# Mutating an antibody Fv against a DUF6036 nucleotidyltransferase

The target, a Bacteroidota DUF6036 family nucleotidyltransferase or one domain of it: MILKNENFRQEEFNRRVEMEYLGKSVYLVTVEDLLISKLIWIQVLQSAIQIQDIKNLAELDTLDWEYINKWVKELKLATFNLF

The starting Fv: VH: EVQLVESGGGLIQPGGSLRLSCAASGLKLSHPDISWVRQAPGKGLEWVSVIQTSGDEYYADSVKGRFTISRDNSKNTLYLQMNSLRAEDTAVYYCARLYGKHHSWGQGTLVTVSS VL: DIQMTQSPSSLSASVGDRVTITCQASQDVLDMLNWYQQKPGKAPKLLIYDADKLHTGVPSRFSGSGSGTDFTFTISSLQPEDIATYYCQQSLKQIMTFGQGTRLEIK

Here is the predicted structure of the unmutated complex.
């Protein structure tokens, strides 16, 4: 069985942003990768909370839509008319 | 300002074919999914088809196998190829962006299928 | 497909009346329900999106409420320019569906 999301998860991990918080390094996923992750989640169950999160993320002016659309296409994600 | 302009409507005999076009302009930020929606004279709205940015196509049961949606991103234009037309396909056809608060509708193009 | 049923199919009301139209979905659509106004010869116009959010530029006499399967659209004080047909529409599924419409007239 080939894990369909494996390439995305590797890229998500590699794209994490290092930031300092309380004197320690922490790593945060990008907003684009967060949106993609939530979209993956709702393929199985369309929860109201996750859908609202996607709506909120999709309104950010700085999103790299070319990158998001690459993964939507590659993973064959239904977008549920959210964007 | 987003504008959607449909064209290609006309009078056709049953069994015939037409291709509708929807030219889009003023699209900002998002790459919204754009749908075809139709309205038969004196009747309600019926969603017809969408092609998603992913390339996935969805159709109403009433048109599956006869209509094909496509998009040319270089021309920012959406198409609806309509084959094996029937009298019940007579309608004003709109292209529409139906994404949340970012709604836009074209003016519509009339398709009349009649002997 | 998710079926959307509006009630009533038509109604007649006086200027100043409170008007209520209902929409019922055959399956849970969360809050992903829109309300449109359509005047003869024109494309539909969005009034309410996501069940209860007023679209930009829409007068405050229009409102919506509900979630899940039961939704309500209200005009608090009917104006002459509100003569139109009103449609609900769910957008949760890729195959979107409209209600059959409600024709509103001034008596």
């Amino acid at each position: 069985m080939i894990l369909k999301n494996e390439n995305f998860r590797q890229e998500e991990f590699n794209r994490r942003v290092e930031m300092e918080y309380l004197g320690k390094s922490v790593y945060l996923v990008t907003v684009e990768d967060l949106l993609i992750s939530k979209l993956i989640w709702i393929q199985v169950l369309q929860s109201a909370i996750q859908i609202q999160d996607i709506k909120n993320l999709a309104e950010l002016d700085t999103l790299d839509w070319e990158y998001i659309n690459k993964w939507v296409k590659e993973l064959k994600l239904a977008t549920f008319n959210l964007f | 300002e987003v504008q959607l302009v449909e064209s290609g409507g006309g009078l056709i005999q049953p069994g015939g074919s037409l291709r509708l076009s929807c030219a889009a302009s003023g699209l900002k930020l998002s790459h919204p999914d754009i749908s075809w929606v139709r309205q038969a004279p004196g009747k309600g709205l019926e969603w017809v088809s969408v092609i998603q940015t992913s390339g996935d196509e969805y159709y109403a049961d009433s048109v599956k196998g006869r209509f094909t949606i496509s998009r040319d991103n270089s021309k920012n234009t959406l198409y609806l190829q309509m084959n094996s037309l029937r009298a019940e396909d007579t309608a004003v056809y709109y292209c529409a962006r139906l994404y949340g608060k970012h709604h836009s509708w074209g003016q519509g193009t009339l398709v009349t299928v009649s002997s | 497909d998710i079926q959307m049923t509006q009630s009533p199919s038509s109604l007649s009301a006086s200027v100043g009346d409170r008007v209520t139209i209902t929409c019922q979905a055959s399956q849970d659509v969360l809050d992903m329900l829109n309300w449109y106004q359509q005047k003869p010869g024109k494309a539909p116009k969005l009034l309410i999106y996501d069940a209860d959010k007023l679209h930009t530029g829409v007068p405050s006499r229009f409102s919506g409420s509900g979630s899940g399967t039961d939704f309500t659209f209200t005009i608090s004080s009917l104006q002459p320019e509100d003569i139109a047909t009103y449609y609900c529409q769910q957008s949760l599924k890729q195959i979107m569906t409209f209600g059959q419409g409600t024709r509103l007239e001034i008596k």

The site combines a helical surface, including Lys55, Glu59, Trp65 and Asn69, with two loop segments: Gln46–Ser47 and the tail from Leu77 to Phe83. Binder residues are always marked heavy or light, and unmarked residues are the target's. Numbering is sequential along each chain. Every structure is modelled, and every outcome is a prediction from that model rather than a measurement.

## Heavy T53I + light M32Q

Heavy Thr53 rests against Asn69, and light Met32 against Ile51, Lys55 and Leu82. The variant is predicted to gain affinity and becomes the parent sequence.

Heavy Ile53 adds contacts with Val72, Thr79 and Phe83, a largely nonpolar patch that should suit it. Light Gln32 hydrogen-bonds to Lys55, although light Asp31 loses its salt bridge there. Either mutation could supply the gain.

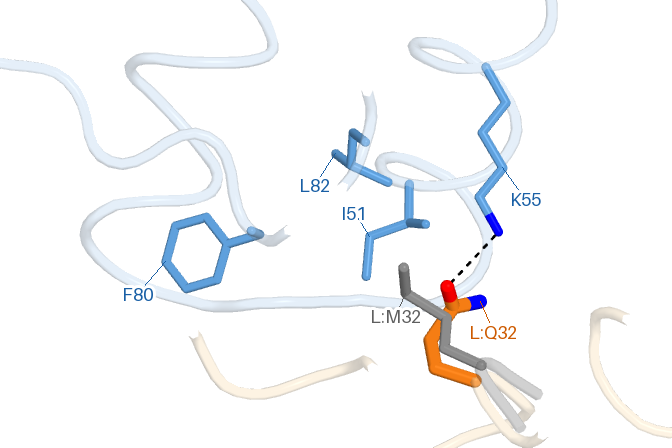
Light M32Q (old side chain gray, new orange) beside target Ile51, Lys55, Phe80 and Leu82 (blue). Here and below, any dashes link polar atoms that lie close in one sampled model; the text goes by what most predictions agree on, which may be fewer bonds.

## Heavy D33Y + Q52E

Heavy Asp33 and heavy Gln52 both hydrogen-bond to Thr79. Mutating them yields a looser predicted binder, so the parent sequence stays.

Heavy Glu52 keeps its predecessor's bonds, but heavy Tyr33 shifts to Asn81 and Phe83, and heavy Ile53 loses Thr79. The ring may be too bulky to seat the tail well.

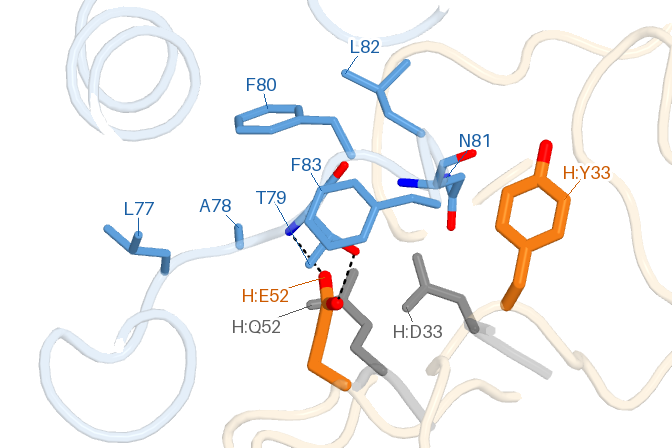
Heavy D33Y + Q52E along target Leu77 to Phe83.

## Heavy P32M + R97V + light L92I

Heavy Pro32 and heavy Arg97 graze Phe83, while light Leu92 lies against Gln46. This design underperforms the parent sequence in predicted binding and is dropped.

Heavy Met32 adds nothing, heavy Val97 has no steady contact, and light Ile92 leaves Gln46. That lost packing may matter, as may altered support for the heavy loops.

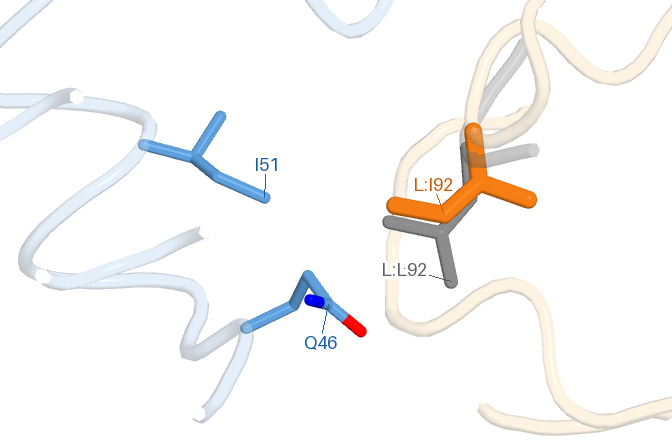
Light L92I with target Gln46 and Ile51.

## Heavy Y99F + light L92F

Heavy Tyr99 touches Lys55, Leu82 and Phe83 and hydrogen-bonds to Glu59; light Leu92 meets Gln46. The variant is predicted to lose much affinity and is discarded.

Heavy Phe99 packs broadly but lacks the hydroxyl, and heavy His102 also releases Glu59. Neither light Phe92 nor light Leu30 holds Gln46. Disruption at either site could explain the loss.

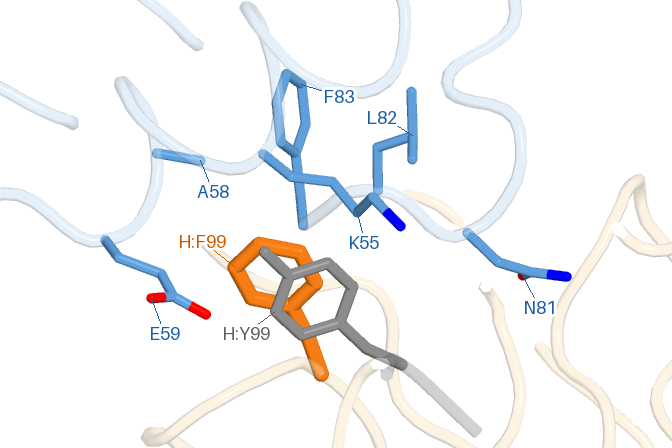
Heavy Y99F among target Lys55, Glu59, Leu82 and Phe83.

## Heavy P32N + S54R + Y58R

Heavy Ser54 sits against Val72, while heavy Pro32 and heavy Tyr58 brush Phe83 and Ala78, respectively. These mutations yield a far looser predicted binder and are not kept.

The complex cannot be modelled reliably, so contacts offer no explanation. Repulsion between heavy Arg54 and Lys73 is only a guess.

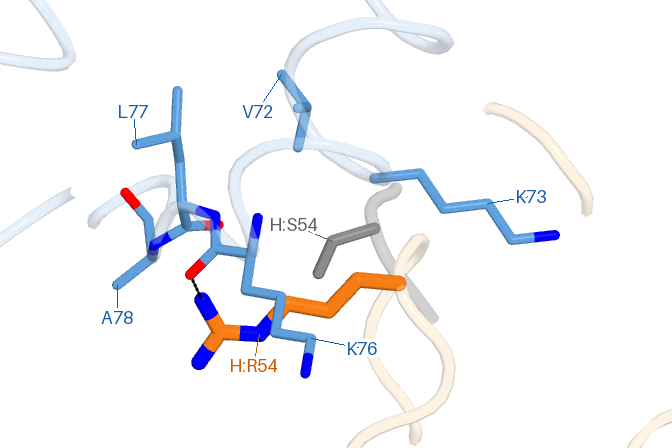
Heavy S54R near target Val72, Lys73 and Lys76.

## Heavy P32S + Q52E + light S91T

Heavy Pro32 skims Phe83, heavy Gln52 bonds to Thr79, and the backbone of light Ser91 bonds to Asn81. This design outperforms the parent sequence in predicted binding and replaces it.

Heavy Glu52 bonds to the backbone of Thr79 and Phe80, while heavy Ser32 and light Thr91 make only faint contact. The unchanged heavy Asp33 gains bonds to the backbone of Asn81 and Leu82. The combination probably seats the tail better, and it suggests that D33Y was the liability in the earlier pairing with Q52E.

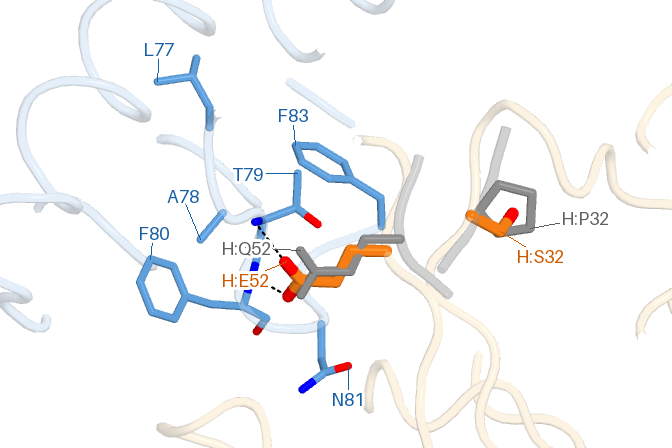
Heavy Q52E + P32S with target Ala78, Thr79, Phe80 and Phe83.

## Heavy Y58W + Y99N

Heavy Tyr58 scarcely reaches Ala78; heavy Tyr99 contacts Lys55, Leu82 and Glu59. The variant is expected to keep about the same affinity, and the parent sequence stays.

Heavy Trp58 finds no stable partner, and heavy Asn99 bonds to the Leu82 backbone. An aromatic ring at heavy 99 appears dispensable.

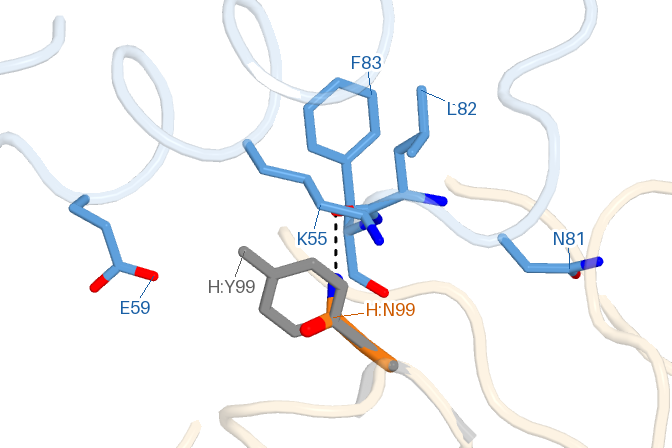
Heavy Y99N with target Lys55, Glu59 and Leu82.

## Heavy D33T + light L92D

Heavy Asp33 bonds to Thr79 and the backbone from Asn81 to Phe83. Light Leu92 holds Gln46 through packing and a backbone bond. Replacing both yields a much looser predicted binder, which is dropped.

Heavy Thr33 bonds only to Asn81 and Phe83, and light Asp92 nearly lets go of Gln46. Both losses plausibly contribute.

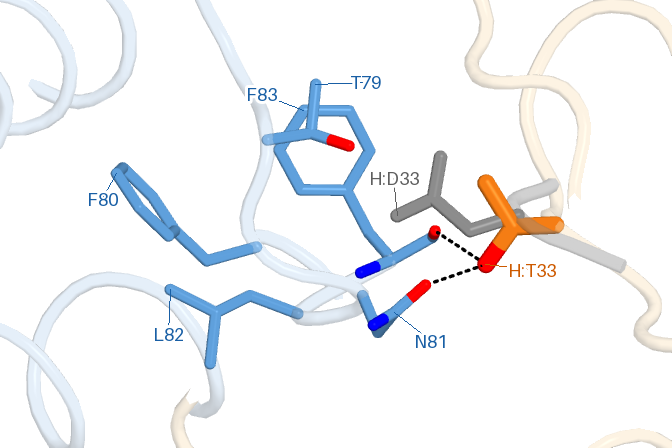
Heavy D33T beside target Thr79 to Phe83.

## Heavy S32A + light Q94Y

Heavy Ser32 grazes Phe83, and light Gln94 leans on Phe80. This design roughly matches the parent sequence in predicted binding and is not adopted.

Heavy Ala32 remains marginal, and light Tyr94 only brushes the tail. Neither the serine hydroxyl nor the glutamine's packing seems essential.

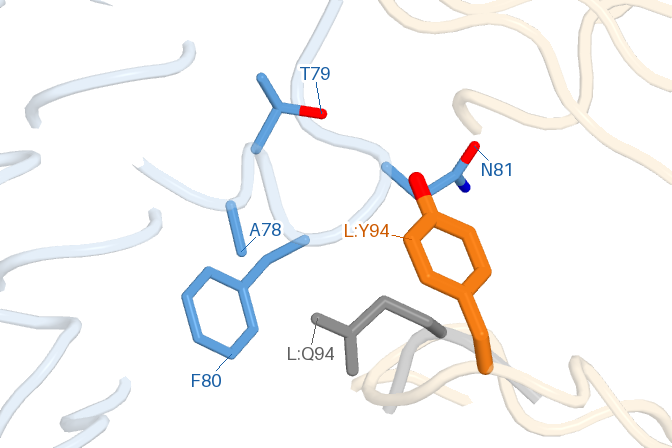
Light Q94Y beside target Ala78 to Asn81.

## Heavy D33S + R97Q

Heavy Asp33 makes its network along the tail, while heavy Arg97 just reaches Phe83. The variant is predicted to lose affinity, so the parent sequence stands.

Heavy Ser33 retains only a bond to the Phe83 backbone, and heavy Gln97 makes no lasting contact. Serine is probably too short to replace the carboxylate, though losing the arginine may also cost something.

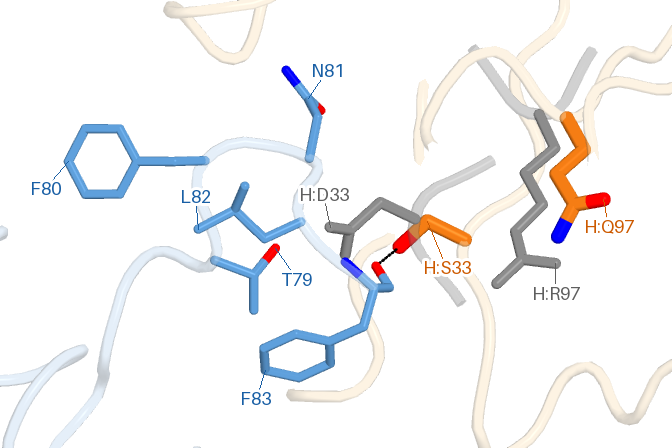
Heavy D33S + R97Q with target Thr79 to Phe83.

## Light L30G + T91G

Light Leu30 covers Gln46 and Ser47; light Thr91 lightly touches Phe80. The glycines yield a far looser predicted binder and are discarded.

Light Gly91 still grazes Phe80, but light Gly30 disengages and light Leu92 loses its backbone bond to Gln46. Lost packing and floppier loops are likely causes.

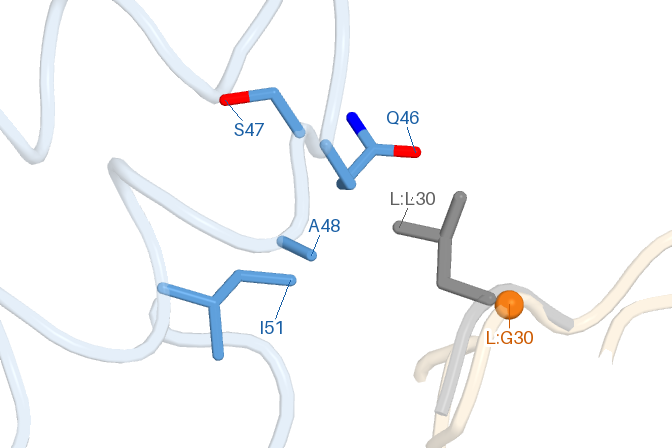
Light L30G with target Gln46, Ser47, Ala48 and Ile51.

## Heavy H31F + light K93E

Heavy His31 lies against Trp65, and light Lys93 bonds to Gln46. This design falls far below the parent sequence in predicted binding and is dropped.

Heavy Phe31 adds Glu66 and Asn69, yet heavy Asp33 loses bonds to the tail backbone and light Glu93 leaves Gln46. The extra packing apparently cannot repay those polar contacts.

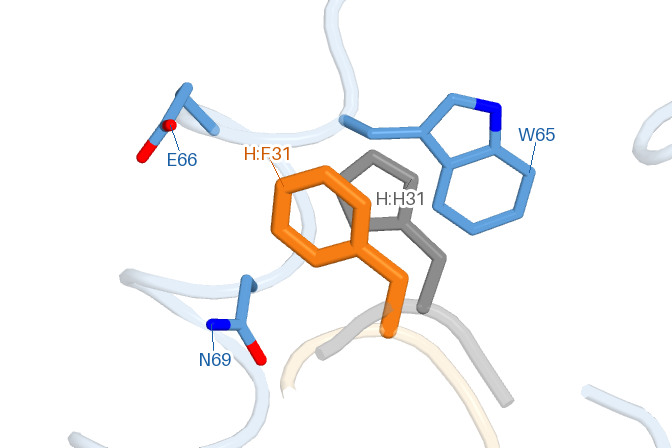
Heavy H31F with target Trp65, Glu66 and Asn69.

## Heavy Y99A + light I95P

Heavy Tyr99 spans Lys55, Glu59 and Leu82, whereas light Ile95 has no consistent target contact. The variant is predicted to gain affinity and becomes the parent sequence.

Heavy Ala99 and heavy Asp33 now both meet Phe83, while light Pro95 stays off the target. Removing the ring may let the tail settle, or proline may stiffen its loop; their contributions cannot be separated.

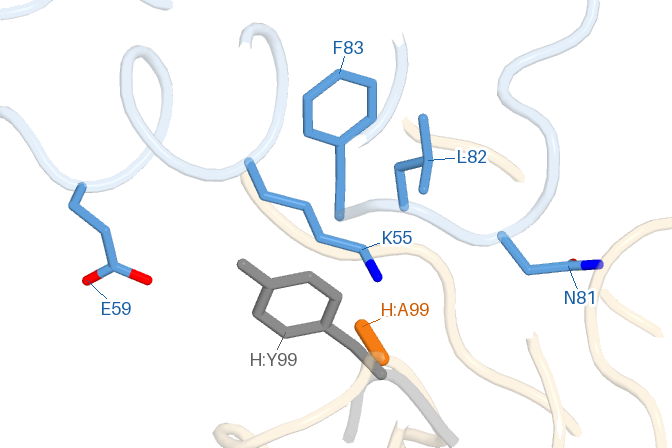
Heavy Y99A among target Lys55, Glu59, Leu82 and Phe83.

## Heavy K101R + light K53S

Heavy Lys101 forms a salt bridge with Glu59, and light Lys53 skims Gln52. The mutations yield a binder of about equal predicted affinity, leaving the parent sequence in place.

Heavy Arg101 preserves the bridge, and light Ser53 gives up only a marginal contact. Either cation seems to serve at heavy 101.

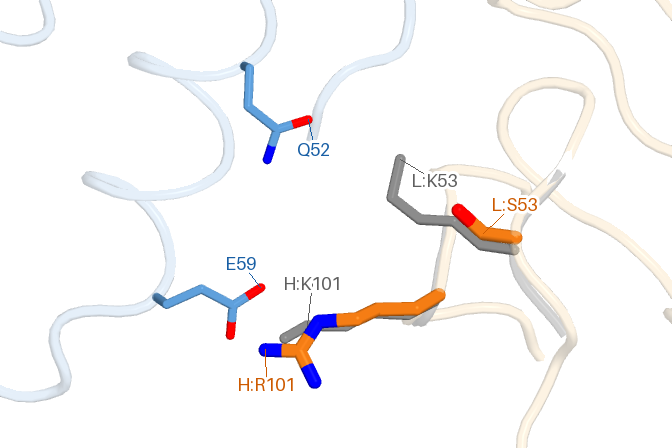
Heavy K101R + light K53S with target Gln52 and Glu59.

## Heavy D33Y + S54K + light L92D

Heavy Asp33 grips Thr79, Leu82 and Phe83, heavy Ser54 touches Val72 and Lys73, and light Leu92 rests on Gln46. The variant is predicted to lose much affinity and is not kept.

No reliable binding geometry emerges to explain this, although all three positions also change in earlier losing designs.

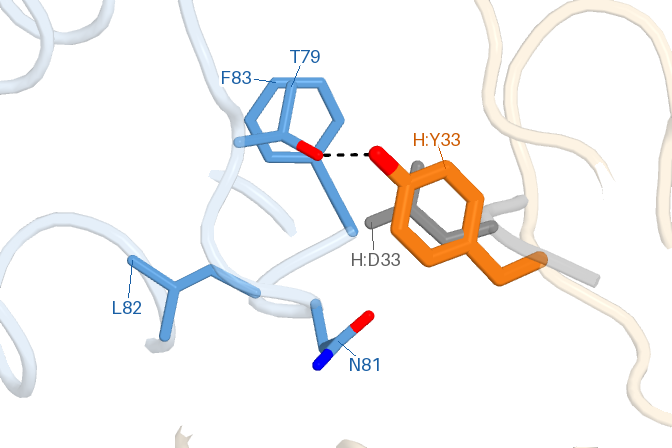
Heavy D33Y with target Thr79, Asn81, Leu82 and Phe83.

## The resulting Fv

The best design carries heavy P32S + Q52E + T53I + Y99A and light M32Q + S91T + I95P. Its interface is confidently modelled, and its predicted binding is far better than that of the starting Fv.

Its sequence: VH: EVQLVESGGGLIQPGGSLRLSCAASGLKLSHSDISWVRQAPGKGLEWVSVIEISGDEYYADSVKGRFTISRDNSKNTLYLQMNSLRAEDTAVYYCARLAGKHHSWGQGTLVTVSS VL: DIQMTQSPSSLSASVGDRVTITCQASQDVLDQLNWYQQKPGKAPKLLIYDADKLHTGVPSRFSGSGSGTDFTFTISSLQPEDIATYYCQQTLKQPMTFGQGTRLEIK

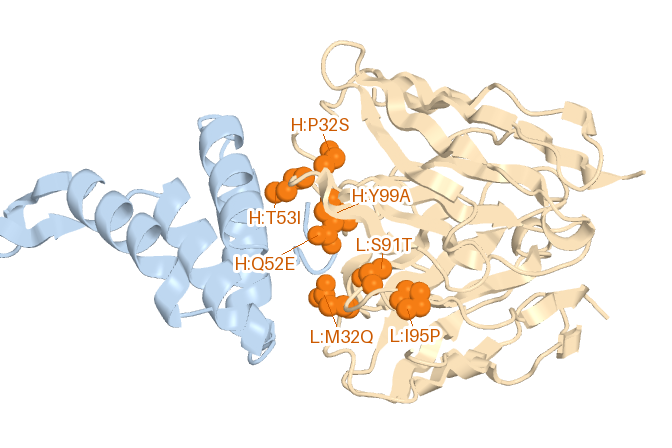
The final complex, with the target pale blue, the binder pale orange and mutated side chains as orange spheres.

## What this target wants

The predictions favor a binder that hydrogen-bonds along the Thr79–Phe83 tail. Aspartate at heavy 33 and glutamate at heavy 52 do this, flanked by nonpolar isoleucine at heavy 53 and small alanine at heavy 99, both against Phe83.

On the helical surface, they favor lysine or arginine at heavy 101 and histidine at heavy 102 for Glu59, light Gln32 and light Asp50 for Lys55, and heavy His31 against Trp65. Leucines at light 30 and light 92 cover Gln46.

They disfavor designs that replace heavy Asp33, heavy Arg97 or light Leu92, put a cation at heavy 54, or strip contacts from Gln46. Because every design changes several residues, these preferences are inferred from combinations.